# A minibinder for a DUF1878 domain-containing protein

The target was a DUF1878 domain-containing protein from *Priestia koreensis*.

Target sequence: MEPLEARVRRLEYYIELALDANGVHKKPFFEMVIQHELEKEEVAAIYKLCEEVYERYVQQKKEGLVNYMPLLTHFVGMLNIKLPPHQTIQALWEQGMYTDLMKELFMLSSQVRG

Starting binder sequence: MTPAQRQLARIAAQGFRFERAVERHEAAIRAGASGPEVDRTRRRYLREYDRLKQMVVDYLREN

Folding the sequences together gives this model.
Amino acid sequence: MEPLEARVRRLEYYIELALDANGVHKKPFFEMVIQHELEKEEVAAIYKLCEEVYERYVQQKKEGLVNYMPLLTHFVGMLNIKLPPHQTIQALWEQGMYTDLMKELFMLSSQVRG
Amino acid sequence: MTPAQRQLARIAAQGFRFERAVERHEAAIRAGASGPEVDRTRRRYLREYDRLKQMVVDYLREN
């Protein structure tokens, strides 16, 4: 029977091969997931947060409201603490996830940072 | 936990306090509470939001 540790090392090597083949550097949010060791359930919660903020964004745009600070506040306040918010917003935008929202949040976050 | 993560944890706790304050204000309205009580709960949730916002701003400037 193969030792558990040997099986883990083999799977880690297969993962490295797969990341190279798929160009993980082009998927900055997935790279953050890996680097910060997020579990599958933690990633699902991030997607749910993004969906909730996106729904508010769509409603706010529909009403002609342009102050997005409450959305940024919501996102940062609810984001998994393993992830740095500004860099996560940038990674989501660059990976093409929730792009119009993440562009607005990135611009606002950048303005706050100076 | 890093200092930055500790900051984020404090932000999350304040987010919870803000949400509770919003619920208390909405509950007061649904219950037909007096004008002064509705005003008090309104001022409370606005203050909790301002605190949360300032903590987020501070975090972004520092990190």

Every structure and every statement about binding came from computation, with nothing measured.

## The end of helix 2 and target V112

The first mutant combined L8Y in the binder's helix 1 with L60F and R61E in helix 2, and predicted binding was greatly reduced. In the parent, L8 lay against target I81 and P85, while L60 and R61 met target V112. The mutant could not be placed reliably on the target. The larger rings may have fitted poorly, though the charge reversal could also have contributed.

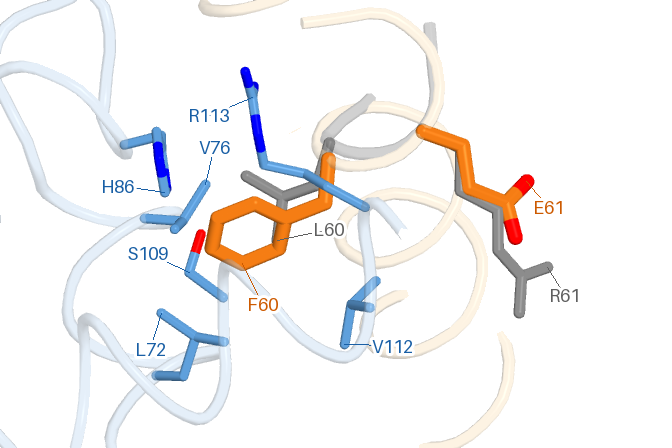
L60F and R61E superimposed on the parent's pose near target S109, V112 and R113, with old side chains gray, new ones orange and target residues blue. Only one of the repeated predictions is pictured each time, with dashes for its possible hydrogen bonds; the text follows the consensus of the predictions, so the two can differ.

With L8M, I11L and L60I, the modelled interaction became much weaker. I11, in helix 1, had only grazed target V76 and G77, whereas both leucines had made firm contacts. All three replacements were hydrophobic, yet no dependable binding mode emerged, suggesting that side-chain shape mattered as well. The starting design remained the parent.

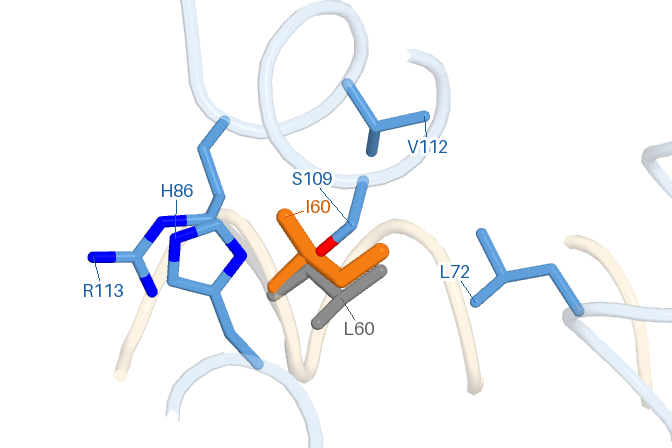
L60I overlaid on the parent's pose beside target L72, S109 and V112.

## The middle of the interface and its flanks

A9R, E19F and L52W improved predicted binding, and this mutant became the parent. In helix 2, L52 had contacted only target T73, but the broad ring of W52 also reached H74, G77 and M78. In helix 1, F19 settled against target M78, which E19 had scarcely reached, while position 9 stayed at the fringe of target I81. Aromatic rings pair well with methionine and can lie close over glycine, so either new ring could have supplied the gain.

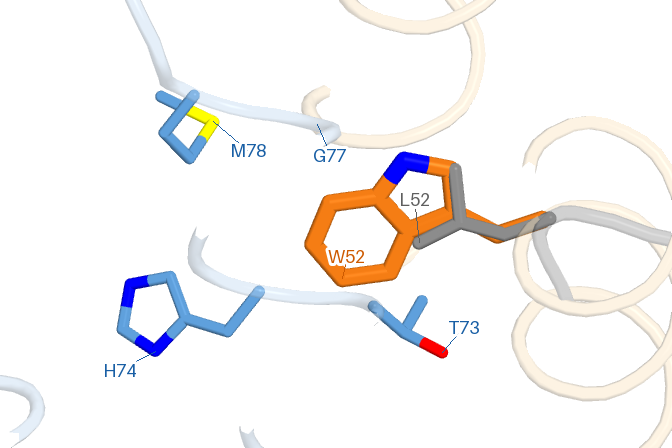
L52W with target T73, H74, G77 and M78.

Predicted binding fell sharply with V56I and L60R. In the parent's helix 2, V56 rested on target T73 and V76, and L60 on target L72 and V112. The mutant had no well-defined position on the target. Placing a charge among nonpolar side chains was a plausible cause, although the extra carbon at 56 may also have crowded the interface.

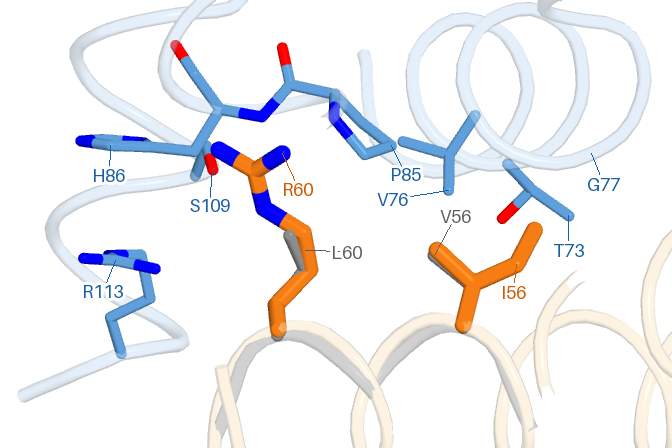
V56I and L60R overlaid on the parent's pose near target T73, V76, S109 and R113.

The combination of F16K, F18H and Y49F strengthened the modelled interaction, and all three mutations were carried forward. Positions 16 and 18, in helix 1, had no lasting contact with the target before or after. In helix 2, F49 covered target P70 and T73 just as Y49 had. The contacts therefore did not explain the gain, though they suggested that the ring could do its work without the hydroxyl.

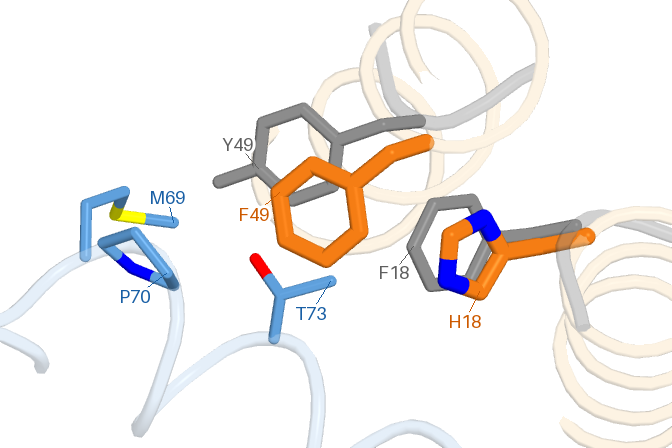
Y49F and F18H, shown with target M69, P70 and T73.

## The target prolines and the V112 patch

L8Y, F49H and L60V together greatly reduced predicted binding. The parent's L60 spanned target L72, S109 and V112, a reach that the shorter valine might not have matched. Histidine also brought polarity to the position facing target P70, and tyrosine added bulk near target I81 and P85. The modelled complex was too uncertain to distinguish among these explanations.

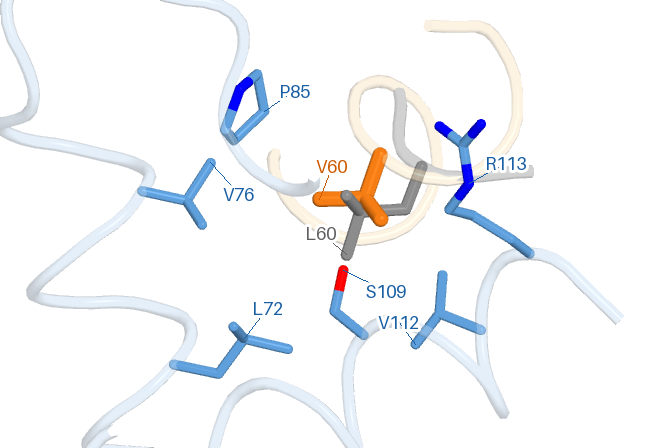
L60V among target L72, V76, S109 and V112.

The modelled interaction was weaker with L8S, F49M and Y59Q. S8 kept target I81 but lost P85, and M49 held neither target P70 nor T73. In helix 2, Q59 merely brushed target V76 and P85, whereas Y59 had rested firmly on that proline. New contacts from binder Q5, I11 and F19 to target I81, G77 and H74, respectively, apparently could not make up for the poorer coverage of the two nonpolar proline rings.

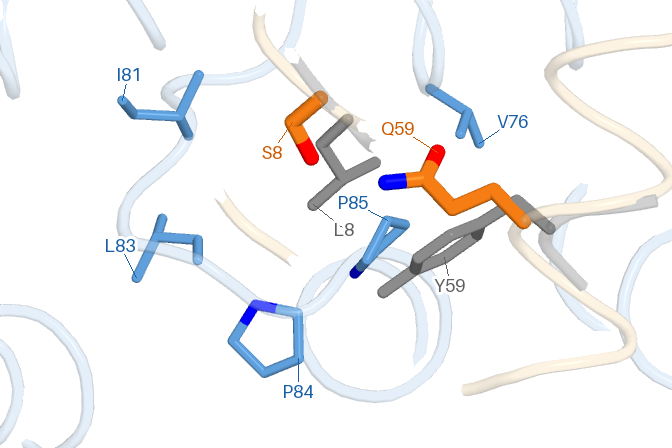
L8S and Y59Q near target V76, I81 and P85.

A large drop in predicted binding followed Q5K, V57K and L60I. Binder Q5, early in helix 1, had been marginal to target I81 and K82, but V57 in helix 2 had joined L60 against target V112. No convincing complex was obtained. A charge at 57 or branching nearer the backbone at 60 could each have disturbed this hydrophobic patch.

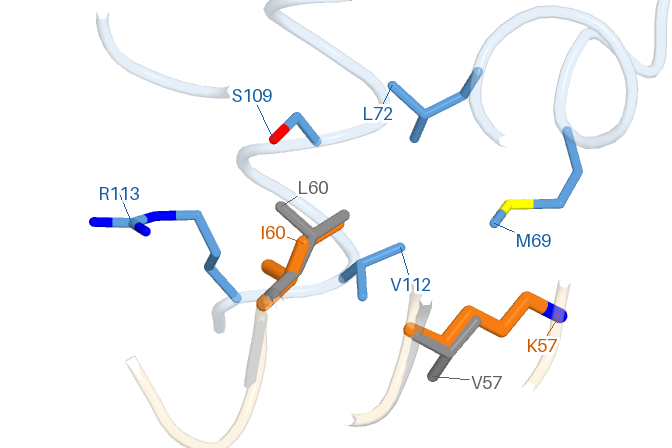
V57K and L60I superimposed on the parent's pose near target M69, L72 and V112.

## Along the binding face of helix 2

W52Q and Y59L made the modelled interaction much weaker. Q52 retained target T73 but gave up H74, G77 and M78, while L59 still met target P85. Farther along the helix, L60 lost target L72, and R61 exchanged its packing against target V112 for a hydrogen bond to that residue's backbone. Removing the broad ring at 52 seemed the likeliest cause, though its effect was not isolated.

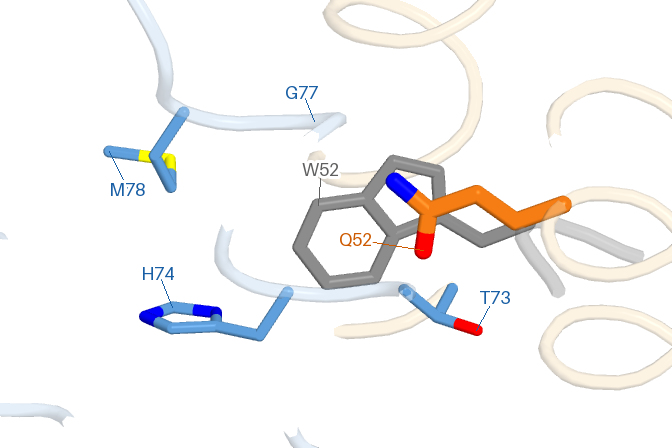
W52Q facing target T73, H74, G77 and M78.

For the mutant carrying R9E, F49V and K53V, predicted binding was reduced. E9 made closer contact with target I81, and V53 added target T73 to the M69 contact that lysine had made. However, V49 no longer engaged target P70 or T73, and W52 lost target M78. As with methionine earlier, a hydrophobic side chain without a ring did not preserve the contacts of position 49.

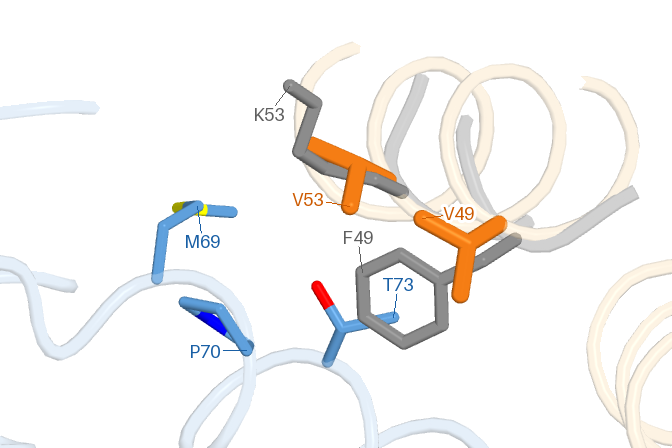
F49V and K53V beside target M69, P70 and T73.

Pairing I11V with R61G weakened the modelled interaction. Position 11 stayed in glancing contact with target G77, but G61 only skimmed target V112 and R113, where arginine had leaned against V112. The nonpolar stem of arginine may have been useful there, and glycine may also have loosened the end of the helix.

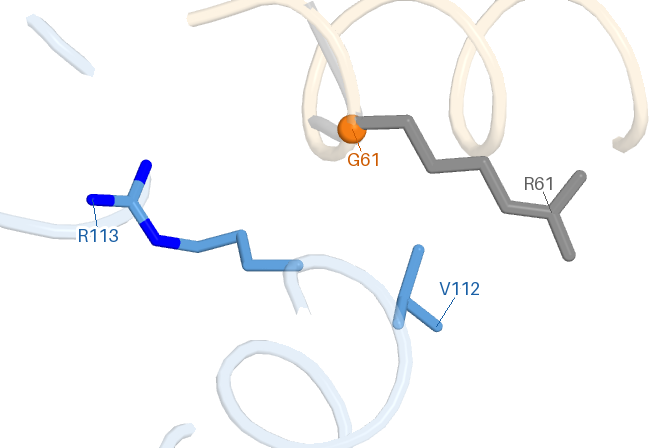
R61G next to target V112 and R113.

R9V, W52E and R61W reduced predicted binding by a wide margin, leaving the binder's placement uncertain. Glutamate put a charge where tryptophan had covered target T73, H74, G77 and M78, and burying it would probably have been costly. R9 had hardly engaged target I81, but the bulky new ring at 61, near target V112, could have shared responsibility.

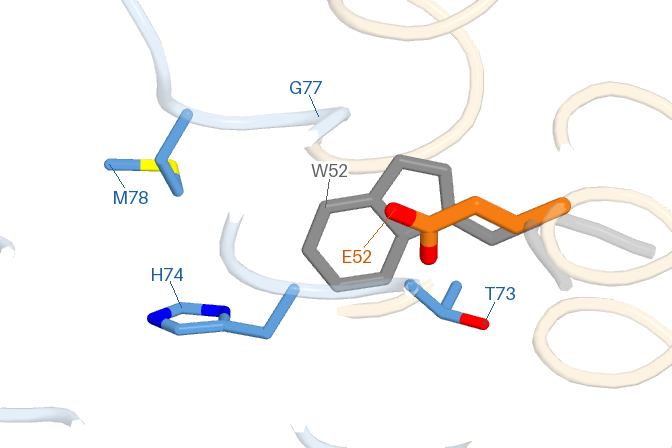
W52E with target T73, H74, G77 and M78.

The modelled interaction became far weaker after M1F, L8V and L60P, and no reliable complex was found. M1, in the binder's terminal loop, had only light contact with target I81. Valine shortened the side chain that had bridged target I81 and P85. Proline, which lacks a backbone amide hydrogen, may have distorted helix 2 besides removing the leucine that met target L72, S109 and V112.

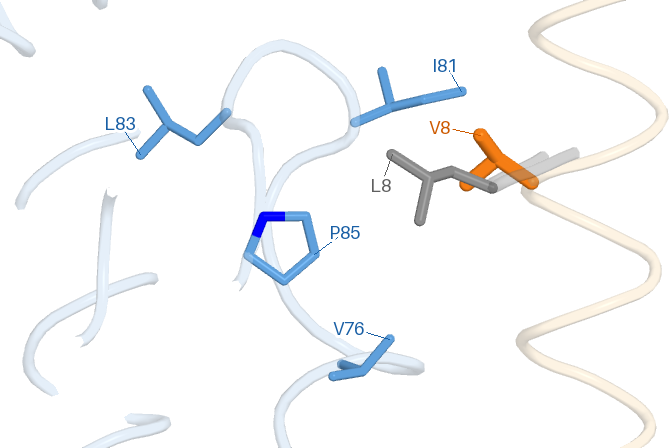
L8V near target V76, I81, L83 and P85.

## Around target T73

With W52Y and K53A, predicted binding improved, and the mutant became the new parent. Y52 kept target T73 and G77 but not H74 or M78, and binder F19 took up the contact with H74. A53 only grazed target M69 and T73. L60 lost target L72, but its backbone gained a hydrogen bond to target R113, and R61 gained one to the backbone of target V112. The smaller side chains may have let the helix settle differently, although neither mutation could be credited alone.

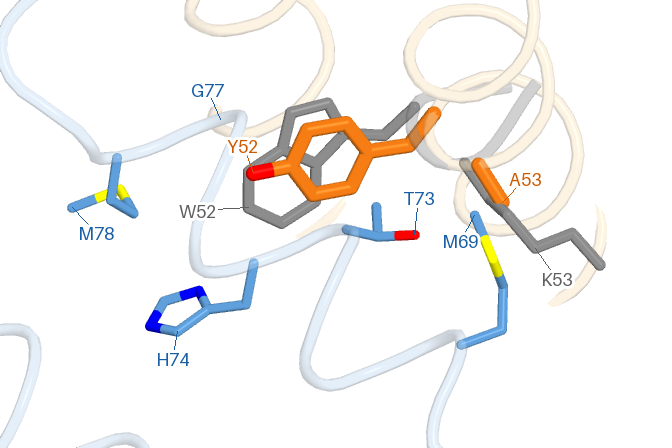
W52Y and K53A among target M69, T73, H74 and G77.

F49Y, A53V and L60H left the modelled interaction much weaker, with no trustworthy binding mode. Tyrosine at 49 and valine at 53 had each contacted target T73 in earlier complexes. Suspicion therefore fell mainly on H60, whose polar ring replaced the leucine lying against target S109 and V112.

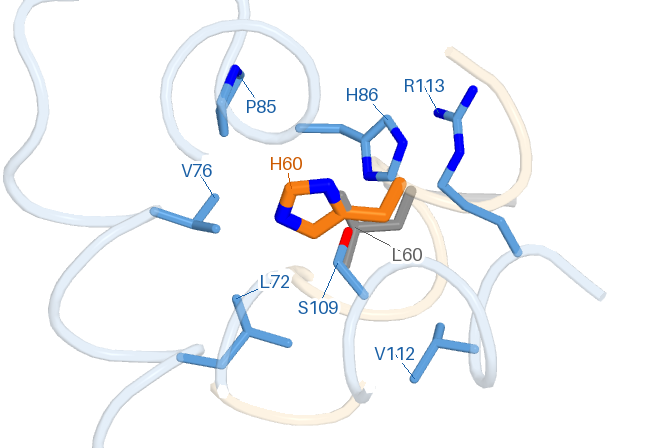
L60H overlaid on the parent's pose beside target S109, V112 and R113.

Predicted binding dropped steeply with L8A, A53Y and L60H, and again the binder could not be positioned with confidence. Alanine removed most of the side chain that met target I81 and P85, while tyrosine added bulk near target M69 and T73. The result was consistent with a poor fit for histidine at 60, but either companion mutation could have contributed.

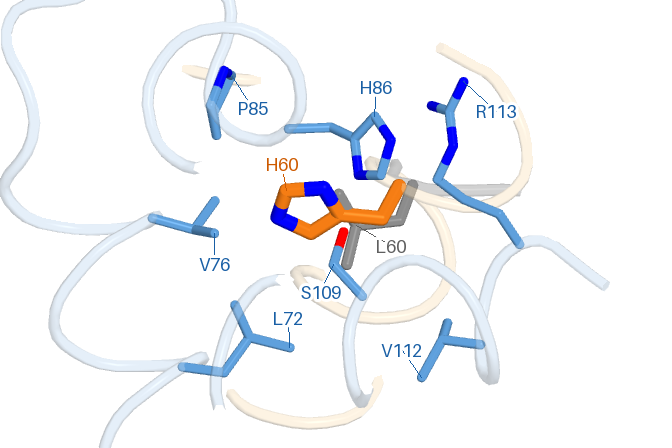
L60H superimposed on the parent's pose, with target L72, V76, P85 and V112.

Combining I11L, V56S and V57M greatly weakened the modelled interaction and gave no dependable complex. I11 had been peripheral to target G77, whereas V56 had sat against target T73 and V76, and V57 against target V112. A small polar serine and a long flexible methionine may have been poor substitutes for these compact nonpolar side chains.

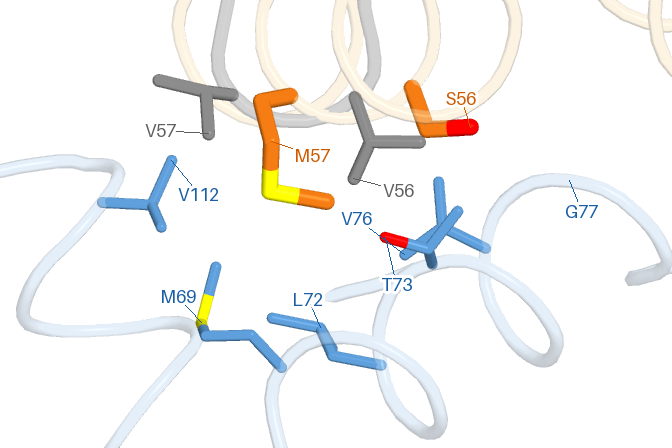
V56S and V57M overlaid on the parent's pose near target T73, V76 and V112.

R9A, Y52L and V56I produced a large reduction in predicted binding. Position 9 remained marginal to target I81, and I56 kept target T73 and V76, but L52 met only target T73 and lost G77. Elsewhere, F19 lost target H74, and L60 lost both target S109 and its backbone hydrogen bond to target R113. The missing ring at 52 or the added bulk at 56 may have shifted the binder enough to affect these other sites.

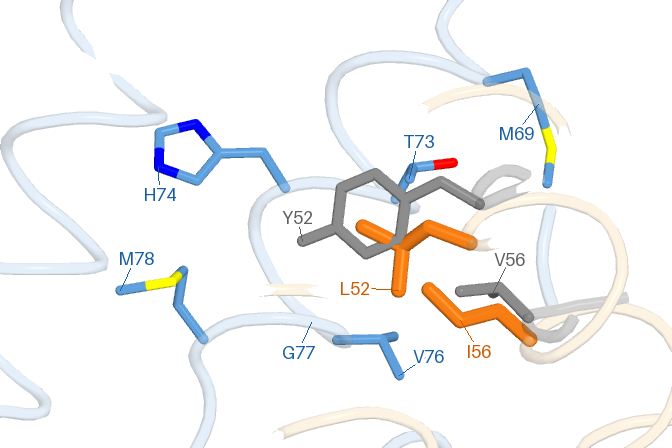
Y52L and V56I facing target T73, H74, V76 and G77.

## The whole interface

The best design was the mutant that introduced W52Y and K53A. Relative to the start it carried A9R, F16K, F18H, E19F, Y49F, L52Y and K53A. Its predicted binding was greatly improved, and its interface was modelled with confidence.

Final binder sequence: MTPAQRQLRRIAAQGKRHFRAVERHEAAIRAGASGPEVDRTRRRYLREFDRYAQMVVDYLREN

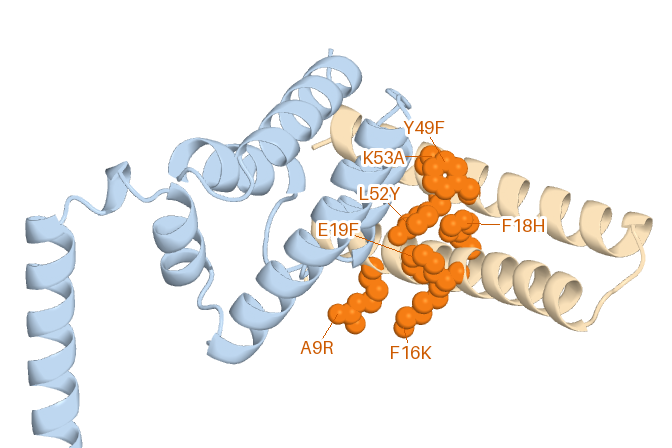
The final complex, with the target pale blue, the binder pale orange and the side chains that differ from the start as orange spheres.

The predictions favored a largely nonpolar face on helix 2, with aromatic rings at three positions: F49 over target P70 and T73, Y52 over target T73 and G77, and Y59 on target P85. Tryptophan also served at 52, while mutants with leucine, glutamine or glutamate there fared worse. Compact valines suited 56, against target T73 and V76, and 57, against target V112, and alanine was enough at 53. Helix 1 supplied L8 against target I81 and P85, supported at I81 by M1 and Q5, and F19 against target H74. At the binder's C-terminal end, L60 met target S109 and V112, and hydrogen bonds linked L60, R61 and N63 to target V112 or R113.

The clearest change to avoid was replacing L60, since every mutant that did so lost a reliable binding mode, although each carried other mutations too. With the same caveat, the predictions disfavored replacing L8, V56, V57 or R61, and removing the rings at 49, 52 or 59, even when the substitute was hydrophobic.